The target was DNA-directed RNA polymerase subunit Rpo11 from Halorubrum lacusprofundi.

Target sequence: MELRVIEKTDTELRIEIAGEDHTFMNVLKGVLLETDDVAAATYDMNPEQSGGQTEPVLTVKSESGDPLDVLAEGAESITDRTGALRDAVKAA

Starting antibody Fv, numbered sequentially along each chain: VH: QVQLVQSGAEVKKPGASVKVSCKASGYNFDEYNLHWVRQAPGQGLEWMGRIKPAIGKTKYAPRLQDRVTMTRDTSTSTVYMELSSLRSEDTAVYYCARLYEGIDDYWGQGTTVTVSS VL: DVVMTQSPLSLPVTLGQPASISCKSSQSLVDSSGRTYLNWFQQRPGQSPRRLIYWVSKRDSGVPDRFSGSGSGTDFTLKISRVEAEDVGVYYCMQSREYPYTFGQGTRLEIK

Structure prediction before any mutation:
């Protein structure tokens, strides 16, 4: 996975996430939207307007905090959820 | 151009419910929270809550939490605010607003709700 | 809840003169990144509110530069360098640092 920052402001991050598919991007969008620090999250699998056509682009608008930090927290939340699933399976 | 168009004025009796709509246009509905703010006659502004249109997740002012419900219909780009168990002090103008730092705000025209016996 | 306290509540001003409105919060509006979540709104008679300023001092587009905001932590000020007739209305500060968002009581600006 390679990341390329397309645009970053104090509240908005537009970032290319190379090598990921619709399933991962949709999970990431969902976990971001569940936090109070995120106002919005969207992704585009075919971002022709950004000059590249092959890699998905995520847009994150933070409600508070730096959008890169908010994105990192979203990634950690995915890790926590998969760990919780693994633990629940082991206890069954 | 961004527009927020609200439903028309309502007159209700105490104990009833009211549901106000706010139709958004001119932007991607999923990109911004929509907030509800009310203003009783001659009074200041009171924030009621907000909804994330993409997933329907809400946050409400604690004073109203037991009586307010906010929903959305993504197919019509419309949010709804429902206030139950109405009292005379709920008489107000109800606004929907798109509020985000770094870009201009947009407000609906306001919906007058009058609660009288 | 964060309490927002404005003063004065009524502000008669001579046309062309400066005006100043104070807003104080019951707790700091600064987040861990150093951003301060203080907003100013204007409501002209018979109209919906309009944001003038966010993050203490950032003007929204189309807001005249005679409006300026300042302050830090818990003490904030909105200034109008030269009041014009179109500035008549009620001004509210609002914190967006934490839920619920809360407004000051409002300051009614009138031309005397």

All structures and effects on binding described here were computed, and none has been tested by experiment.

## Trial 1: Three basic residues

The first trial combined heavy-chain K52R/K57L with light-chain R35I. Heavy-chain Lys52 had hydrogen-bonded to the backbone of target Leu33, Thr35 and Val38, while Lys57 held target Glu34 through a salt bridge and a backbone hydrogen bond. Light-chain Arg35 had rested against target Asp10.

Together, the substitutions were predicted to destabilize the complex, so the starting design remained the running best. The variant could not be placed reliably on the target. Removing two positive charges beside acidic residues may have hurt, but no single substitution could be blamed.

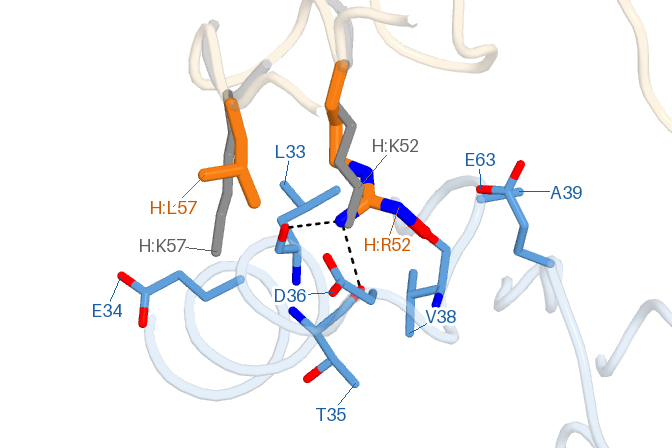
Heavy-chain K52R/K57L, with old side chains in gray, new ones in orange and target residues, including Leu33, Glu34, Thr35 and Val38, in blue. Dashes in these pictures mark polar contacts in a single prediction; the description keeps to bonds found in a majority of the models.

## Trial 2: A hydroxyl and two acids

Heavy-chain Y100F came with light-chain D60L/E98S. Tyr100 had packed against target Thr11, Ala39, Lys61 and Ser62, hydrogen-bonding to the backbone of Thr11 and Ser62. Neither light-chain residue had a lasting contact with the target.

The modelled interface improved, and all three substitutions entered the running best. Phe100 gave up the hydrogen bonds but kept the packing and extended it to target Glu63, which gained a hydrogen bond from heavy-chain His35 and lost one from light-chain Tyr99. The hydroxyl seemed dispensable, although shedding two negative charges against an acidic target may also have helped.

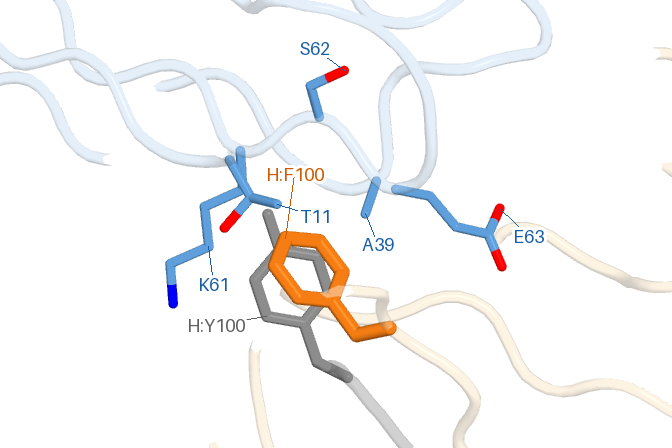
Heavy-chain Y100F with target Thr11, Ala39, Lys61, Ser62 and Glu63.

## Trial 3: The first loop of each chain

Next came heavy-chain Y32E and light-chain R35Y. Tyr32 had packed against and hydrogen-bonded to target Lys61. Arg35, though near the like charge of target Lys8, had formed a salt bridge with target Asp66 and hydrogen bonds to the backbone of Asp10 and Gly65.

This pair was predicted to destabilize the complex greatly and was dropped. No dependable binding geometry emerged. Tyrosine cannot replace arginine's charge, and glutamate lacks a ring to lay against lysine, so either substitution could have contributed.

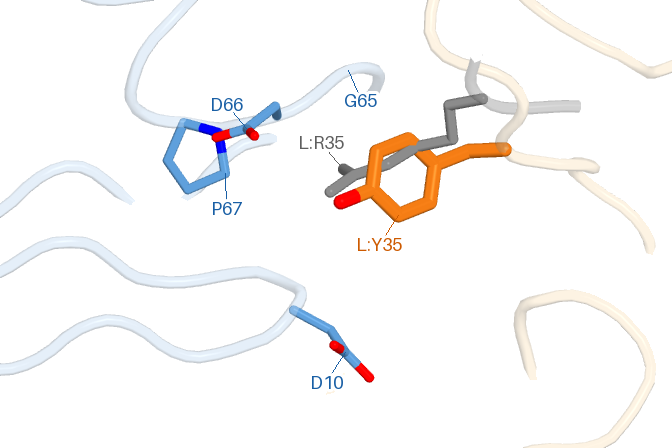
Light-chain R35Y with target Asp10, Gly65, Asp66 and Pro67.

## Trial 4: A lysine on each chain

Heavy-chain K52M was paired with light-chain K58H. Lys52 had donated hydrogen bonds to the backbone of target Leu33, Thr35 and Val38, and Lys58 had formed a salt bridge with target Asp10.

The modelled interface deteriorated sharply, and the running best stood. The new contacts were too uncertain to read. Methionine's side chain cannot donate hydrogen bonds and histidine is mostly neutral, so polar attachments may have weakened in two places at once.

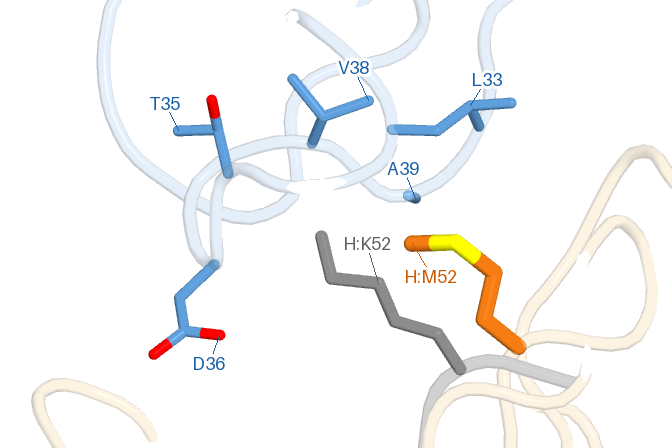
Heavy-chain K52M with target Leu33, Thr35, Asp36, Val38 and Ala39.

## Trial 5: An amide at heavy-chain 52

Heavy-chain K52N changed only the lysine that bonded to the backbone of target Leu33, Thr35 and Val38.

The predicted stability of the complex was about the same, and the running best kept its lysine. Asn52 bonded to the backbone of target Ala39 instead, while heavy-chain Lys57 moved its salt bridge from target Glu34 to Asp36. Position 52 apparently did not require a positive charge, perhaps because a short donor could find another backbone partner.

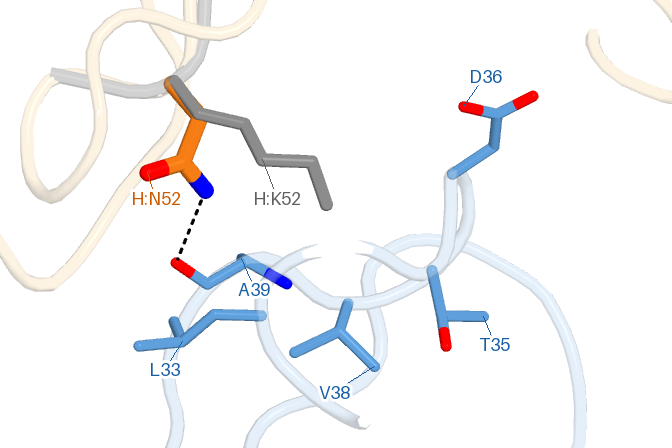
Heavy-chain K52N with target Leu33, Thr35, Asp36, Val38 and Ala39.

## Trial 6: Tryptophan and threonine in CDR-H1

Heavy-chain E31W/H35T replaced a glutamate that had formed a salt bridge with target Lys61 and a histidine that had hydrogen-bonded to target Glu63.

The modelled interface neither improved nor deteriorated appreciably, and the pair was left behind. Trp31 spread across target Ala40, Thr42, Thr59 and Lys61, whereas Thr35 only grazed Glu63. The broader packing may simply have offset the lost polar contacts.

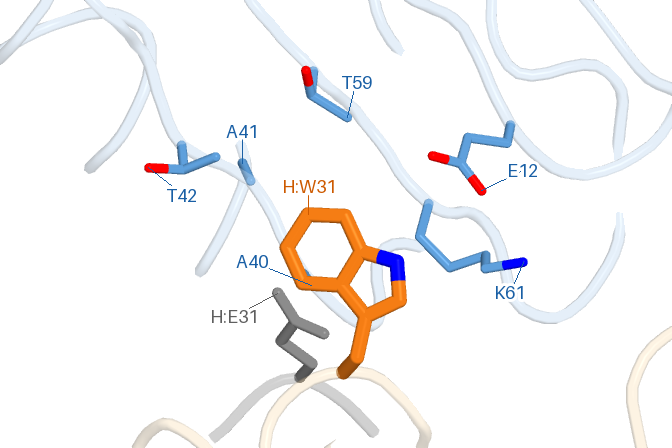
Heavy-chain E31W with target residues including Ala40, Thr42, Thr59 and Lys61.

## Trial 7: An amide at heavy-chain 35

The single substitution heavy-chain H35N revisited the histidine that hydrogen-bonded to target Glu63.

It was predicted to stabilize the complex slightly and joined the running best. Asn35 made no persistent contact with the target, and heavy-chain Glu31 traded its salt bridge with target Lys61 for packing. These contacts did not explain the small gain.

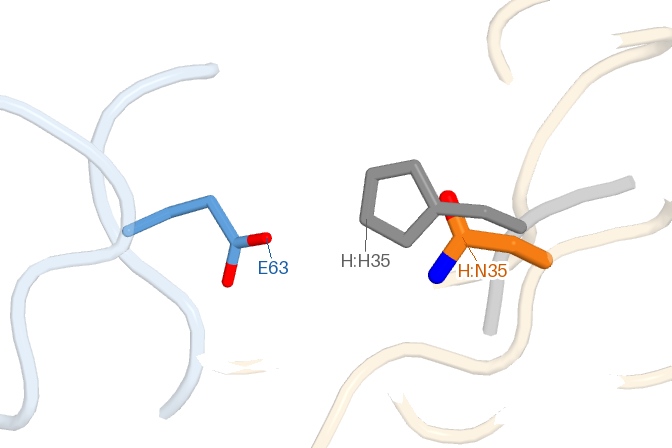
Heavy-chain H35N with target Glu63.

## Trial 8: A charge reversal in CDR-H3

Heavy-chain N33G/E101R was combined with light-chain R97N. Asn33 had packed against target Ala39, Glu101 had brushed target Thr11 and Glu63, and light-chain Arg97 had no regular partner on the target.

The modelled interface deteriorated, leaving the running best unchanged. Yet Arg101 reached the backbone of target Asp10, Glu63, Ser64 and Gly65 with new hydrogen bonds. Gly33 hardly met the target, and heavy-chain Ile55 lost its packing against target Leu33. Lost packing or altered loop shapes may have outweighed the new bonds.

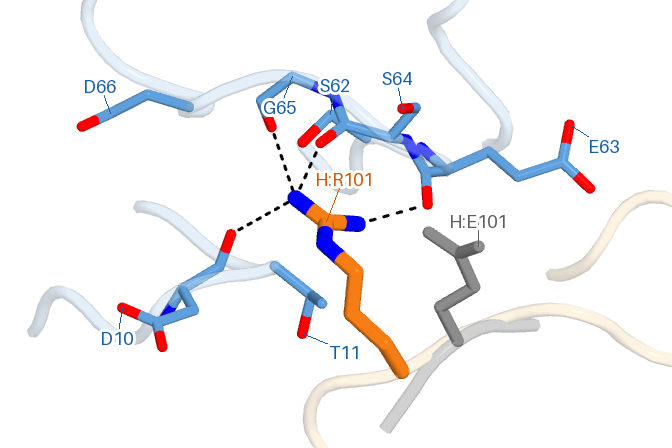
Heavy-chain E101R with target residues including Asp10, Thr11, Glu63, Ser64 and Gly65.

## Trial 9: A smaller residue in CDR-L1

Light-chain Y37T replaced a tyrosine that had leaned on target Ser64 and hydrogen-bonded to the backbone of Gly65.

Predicted stability hardly moved, and the substitution was not adopted. Thr37 made no sustained contact, but light-chain Asp31 and Ser33 picked up interactions with target Gly65. These neighbours may have compensated for the missing ring.

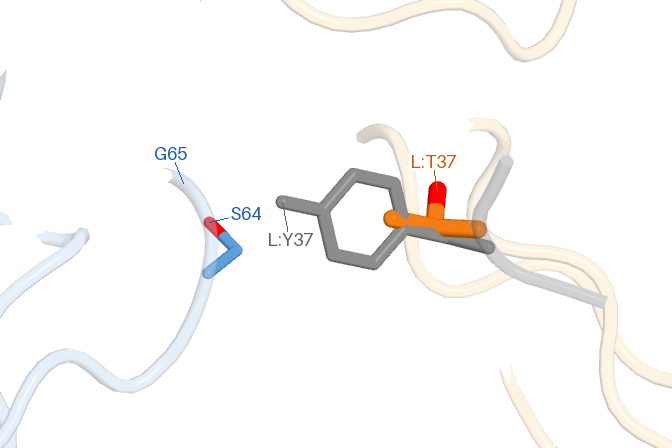
Light-chain Y37T with target Ser64 and Gly65.

## Trial 10: An isomer at heavy-chain 55

Heavy-chain I55L moved the branch point of a side chain that had packed against target Leu33.

The substitution was predicted to destabilize the complex severely, so Ile55 stayed. The variant had no trustworthy placement from which to read contacts. Because leucine and isoleucine are similar in size and hydrophobicity, shape probably mattered, either against the target or within the antibody loop.

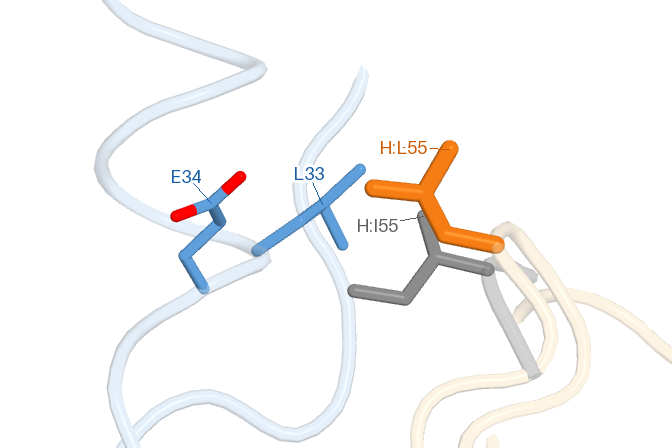
Heavy-chain I55L with target Leu33 and Glu34.

## Trial 11: A more polar CDR-H3

Heavy-chain F100H/I103T changed two hydrophobic residues. Phe100 had sat against target Thr11, Ala39, Lys61 and Ser62, while Ile103 had no consistent target contact.

The modelled interface improved, making this the running best. His100 kept most of the packing and added hydrogen bonds to target Thr11 and the backbone of Ser62. Thr103 just reached target Glu12, which also gained a hydrogen bond from heavy-chain Tyr32. A compact polar ring plausibly suited this largely polar patch, although the two substitutions were not separated here.

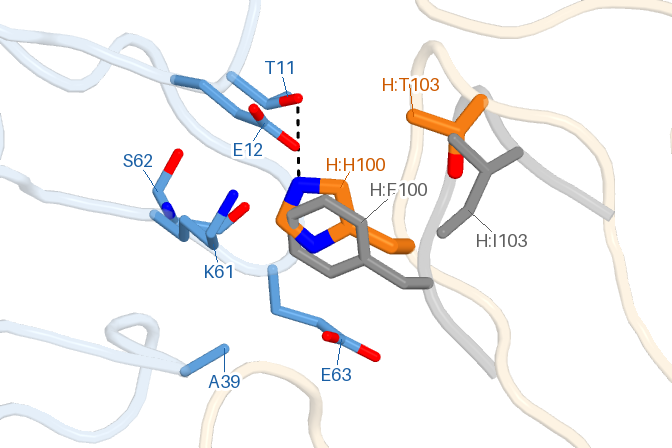
Heavy-chain F100H/I103T with target residues including Thr11, Glu12, Lys61 and Ser62.

## Trial 12: Arginine at heavy-chain 104

Heavy-chain D104R reversed the charge of an aspartate that had made no lasting contact with the target.

A large deterioration of the modelled interface followed, and Asp104 was retained. Arg104 did not engage the target either, but contacts shifted elsewhere, with heavy-chain Glu31 and Tyr32 both losing their packing against target Lys61. The effect was presumably indirect, perhaps through the shape of CDR-H3.

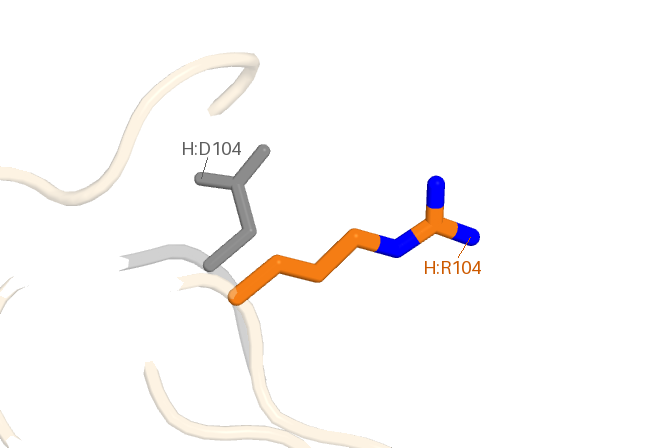
Heavy-chain D104R, with no target residue close enough to be drawn.

## Trial 13: Two starting residues revisited

Heavy-chain N35H/H100Y restored two original residues. In the running best, Asn35 now hydrogen-bonded to target Glu63, while His100 bonded to target Thr11 and the Ser62 backbone and packed against both residues and Lys61.

The pair was predicted to destabilize the complex strongly and was discarded. The antibody shifted on the target, and His35 found no stable partner. Tyr100 bonded to the backbone of target Thr11 and Ser62, but heavy-chain Glu31 lost its hold on target Lys61. The larger side chains may have forced a less favourable seating.

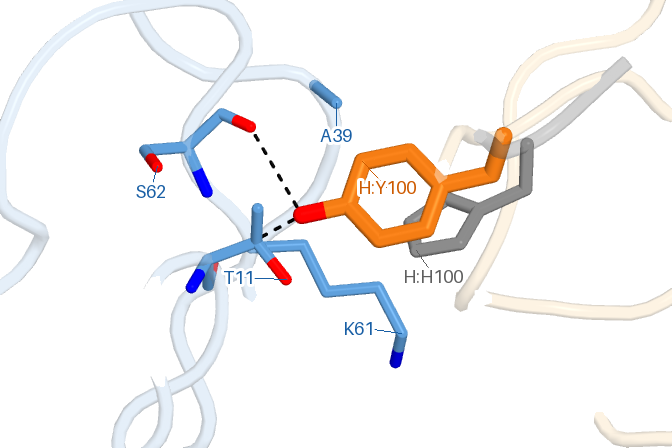
Heavy-chain H100Y with target Thr11, Ala39, Lys61 and Ser62, the old binder laid onto the new pose.

## Trial 14: An amide at heavy-chain 59

Heavy-chain K59N replaced a lysine that had formed a salt bridge with target Asp36.

The modelled interface deteriorated, and the running best kept Lys59. Asn59 scarcely reached Asp36, and heavy-chain Arg50 also left that aspartate to pair with target Glu63. The loss of both salt bridges suggested that a long, positive side chain here helped organize the contacts around Asp36.

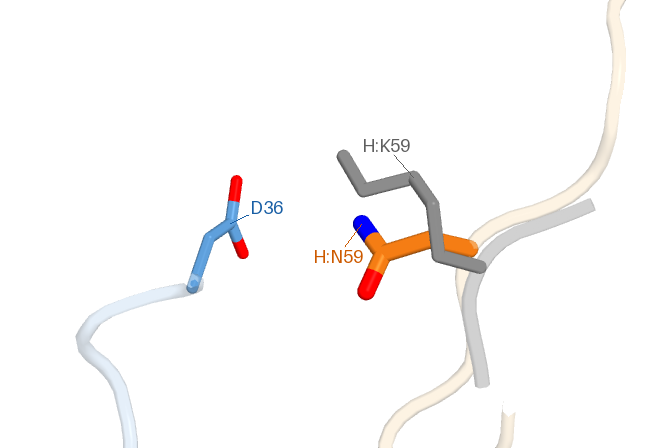
Heavy-chain K59N with target Asp36.

## Trial 15: Heavy-chain 100 on its own

Heavy-chain H100Y was now tried alone. His100 had packed against target Thr11, Lys61 and Ser62, with hydrogen bonds to Thr11 and the Ser62 backbone.

Tyrosine was predicted to destabilize the complex greatly, so histidine stayed. Tyr100 still packed against those residues and bonded to the backbone of Thr11 and Ser62, so its own contacts did not explain the drop. Nearby, heavy-chain Glu31, Tyr32 and Asn33 each lost an interaction with the target. The longer ring may have fitted less well in this background.

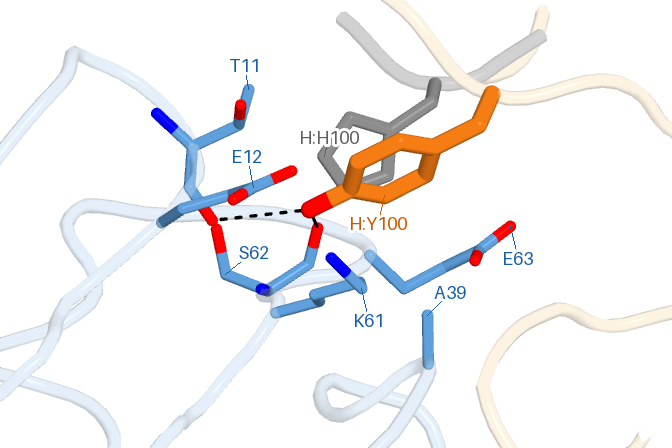
Heavy-chain H100Y with target Thr11, Glu12, Ala39, Lys61, Ser62 and Glu63.

## Trial 16: Substitutions in three loops

Heavy-chain N33Y accompanied light-chain S33N/Y99K. Heavy-chain Asn33 had packed against target Ala39 and Glu63. On the light chain, Ser33 had hydrogen-bonded to target Asp69, and Tyr99 had lain against target Asp36 and bonded to its backbone.

The modelled interface deteriorated badly, and none of the three was kept. Still, each found partners. Heavy-chain Tyr33 bonded to the backbone of target Asp36 and Val38, light-chain Asn33 held target Asp69, and light-chain Lys99 formed salt bridges with target Asp36 and Asp37. Heavy-chain Ile55 lost its packing on target Leu33, hinting that the new contacts came at the expense of overall fit.

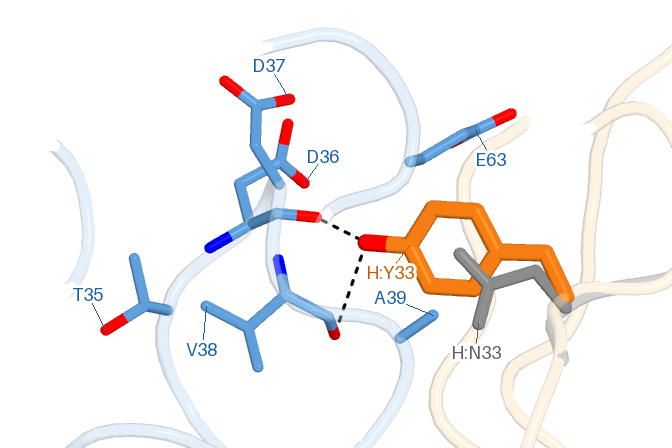
Heavy-chain N33Y with target residues including Asp36, Val38, Ala39 and Glu63.

## Trial 17: Light-chain 60 and 98

Light-chain L60G/S98Q altered two residues that had no steady partners on the target.

The pair was predicted to stabilize the complex slightly and was carried into the running best. Neither new residue engaged the target. Elsewhere, heavy-chain Ile55 gained packing against target Glu34 and light-chain Arg35 regained a bond to the target Asp10 backbone, while other contacts disappeared, including that between heavy-chain Tyr32 and target Glu12. Any benefit was probably indirect.

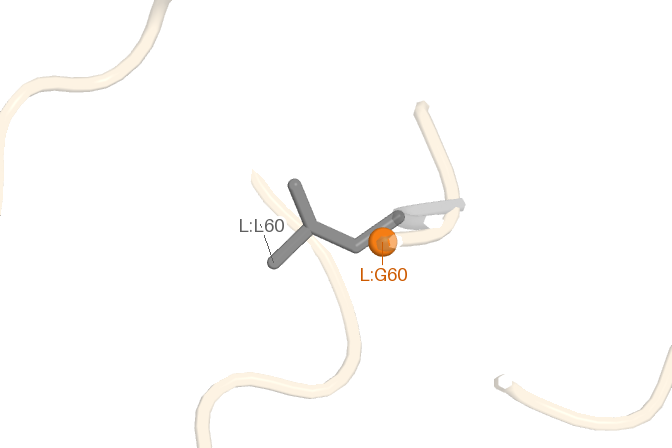
Light-chain L60G, the old binder laid onto the new pose, with no target residue close enough to be drawn.

## Trial 18: A more hydrophobic CDR-H3

Heavy-chain T103I/D104F replaced two polar residues, neither of which was in regular contact with the target.

The modelled interface deteriorated steeply, and both substitutions were rejected. No reliable arrangement of the complex was found. As in trial 12, removing Asp104 may have disturbed the loop, though a contribution from Ile103 could not be excluded.

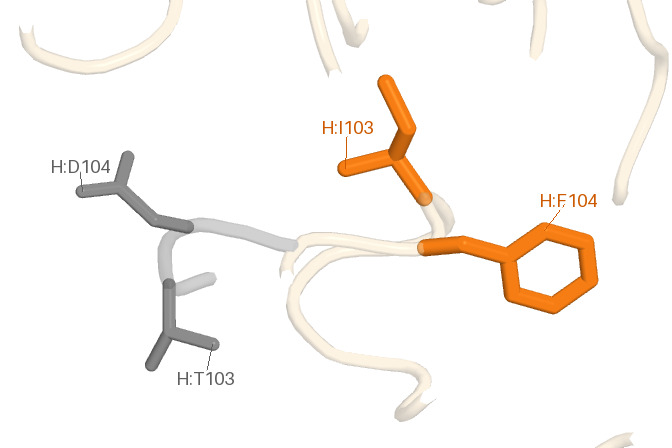
Heavy-chain T103I/D104F, the old binder laid onto the new pose, with no target residue close enough to be drawn.

## Trial 19: Three starting residues revisited

Heavy-chain N35H/H100Y was combined with light-chain Q98E. His100 had packed against target Thr11, Lys61 and Glu63 and bonded to the Ser62 backbone. Heavy-chain Asn35 and light-chain Gln98 had no persistent target contacts.

These reversions were predicted to destabilize the complex greatly, and the running best held. His35 only skimmed target Glu63, Tyr100 recovered its bonds to the backbone of target Thr11 and Ser62, and heavy-chain Ile55 lost its packing against target Glu34. Given trial 15, the tyrosine was the likeliest cause.

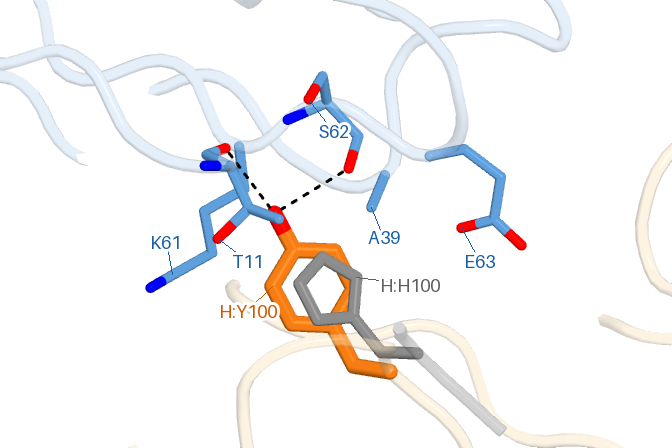
Heavy-chain H100Y with target Thr11, Ala39, Lys61, Ser62 and Glu63.

## The resulting design

The overall best came from trial 17 and carried heavy-chain H35N/Y100H/I103T and light-chain D60G/E98Q relative to the start. Its modelled interface had improved greatly over the starting one and was predicted with moderate confidence.

Final sequence: VH: QVQLVQSGAEVKKPGASVKVSCKASGYNFDEYNLNWVRQAPGQGLEWMGRIKPAIGKTKYAPRLQDRVTMTRDTSTSTVYMELSSLRSEDTAVYYCARLHEGTDDYWGQGTTVTVSS VL: DVVMTQSPLSLPVTLGQPASISCKSSQSLVDSSGRTYLNWFQQRPGQSPRRLIYWVSKRGSGVPDRFSGSGSGTDFTLKISRVEAEDVGVYYCMQSRQYPYTFGQGTRLEIK

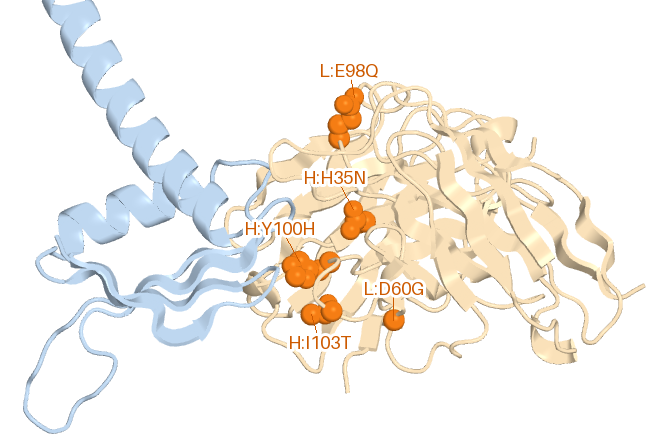
The whole final complex, with the target in pale blue, the binder in pale orange and the side chains that differ from the start as orange spheres.

## What the predictions favored

Along the target stretch from Leu33 to Val38, the predictions favored positive charges and hydrogen-bond donors around one closely fitted hydrophobic residue. Heavy-chain Arg50 and Lys59 paired with target Asp36, heavy-chain Lys57 with target Glu34, and heavy-chain Ile55 packed against target Leu33 and Glu34. Heavy-chain position 52 suited a donor to the target backbone, with lysine and asparagine faring about equally.

Near target Thr11, Lys61 and Ser62, they favored a small polar ring, histidine, at heavy-chain position 100, with heavy-chain Tyr32 against Lys61. Light-chain Arg35 and Trp55 covered the area around target Asp10, and light-chain Tyr99 rested on target Asp36, whereas the ring of light-chain Tyr37 was replaceable. Asparagine had a slight edge over histidine at heavy-chain position 35.

The clearest things to avoid, each predicted to destabilize the complex on its own, were heavy-chain I55L, K59N, H100Y and D104R. Combinations that added contacts through bulkier side chains brought no predicted gain. The models favored preserving the fit and the charge pairing at target Asp36, along with loop residues such as heavy-chain Asp104 that seemed to matter without steadily touching the target.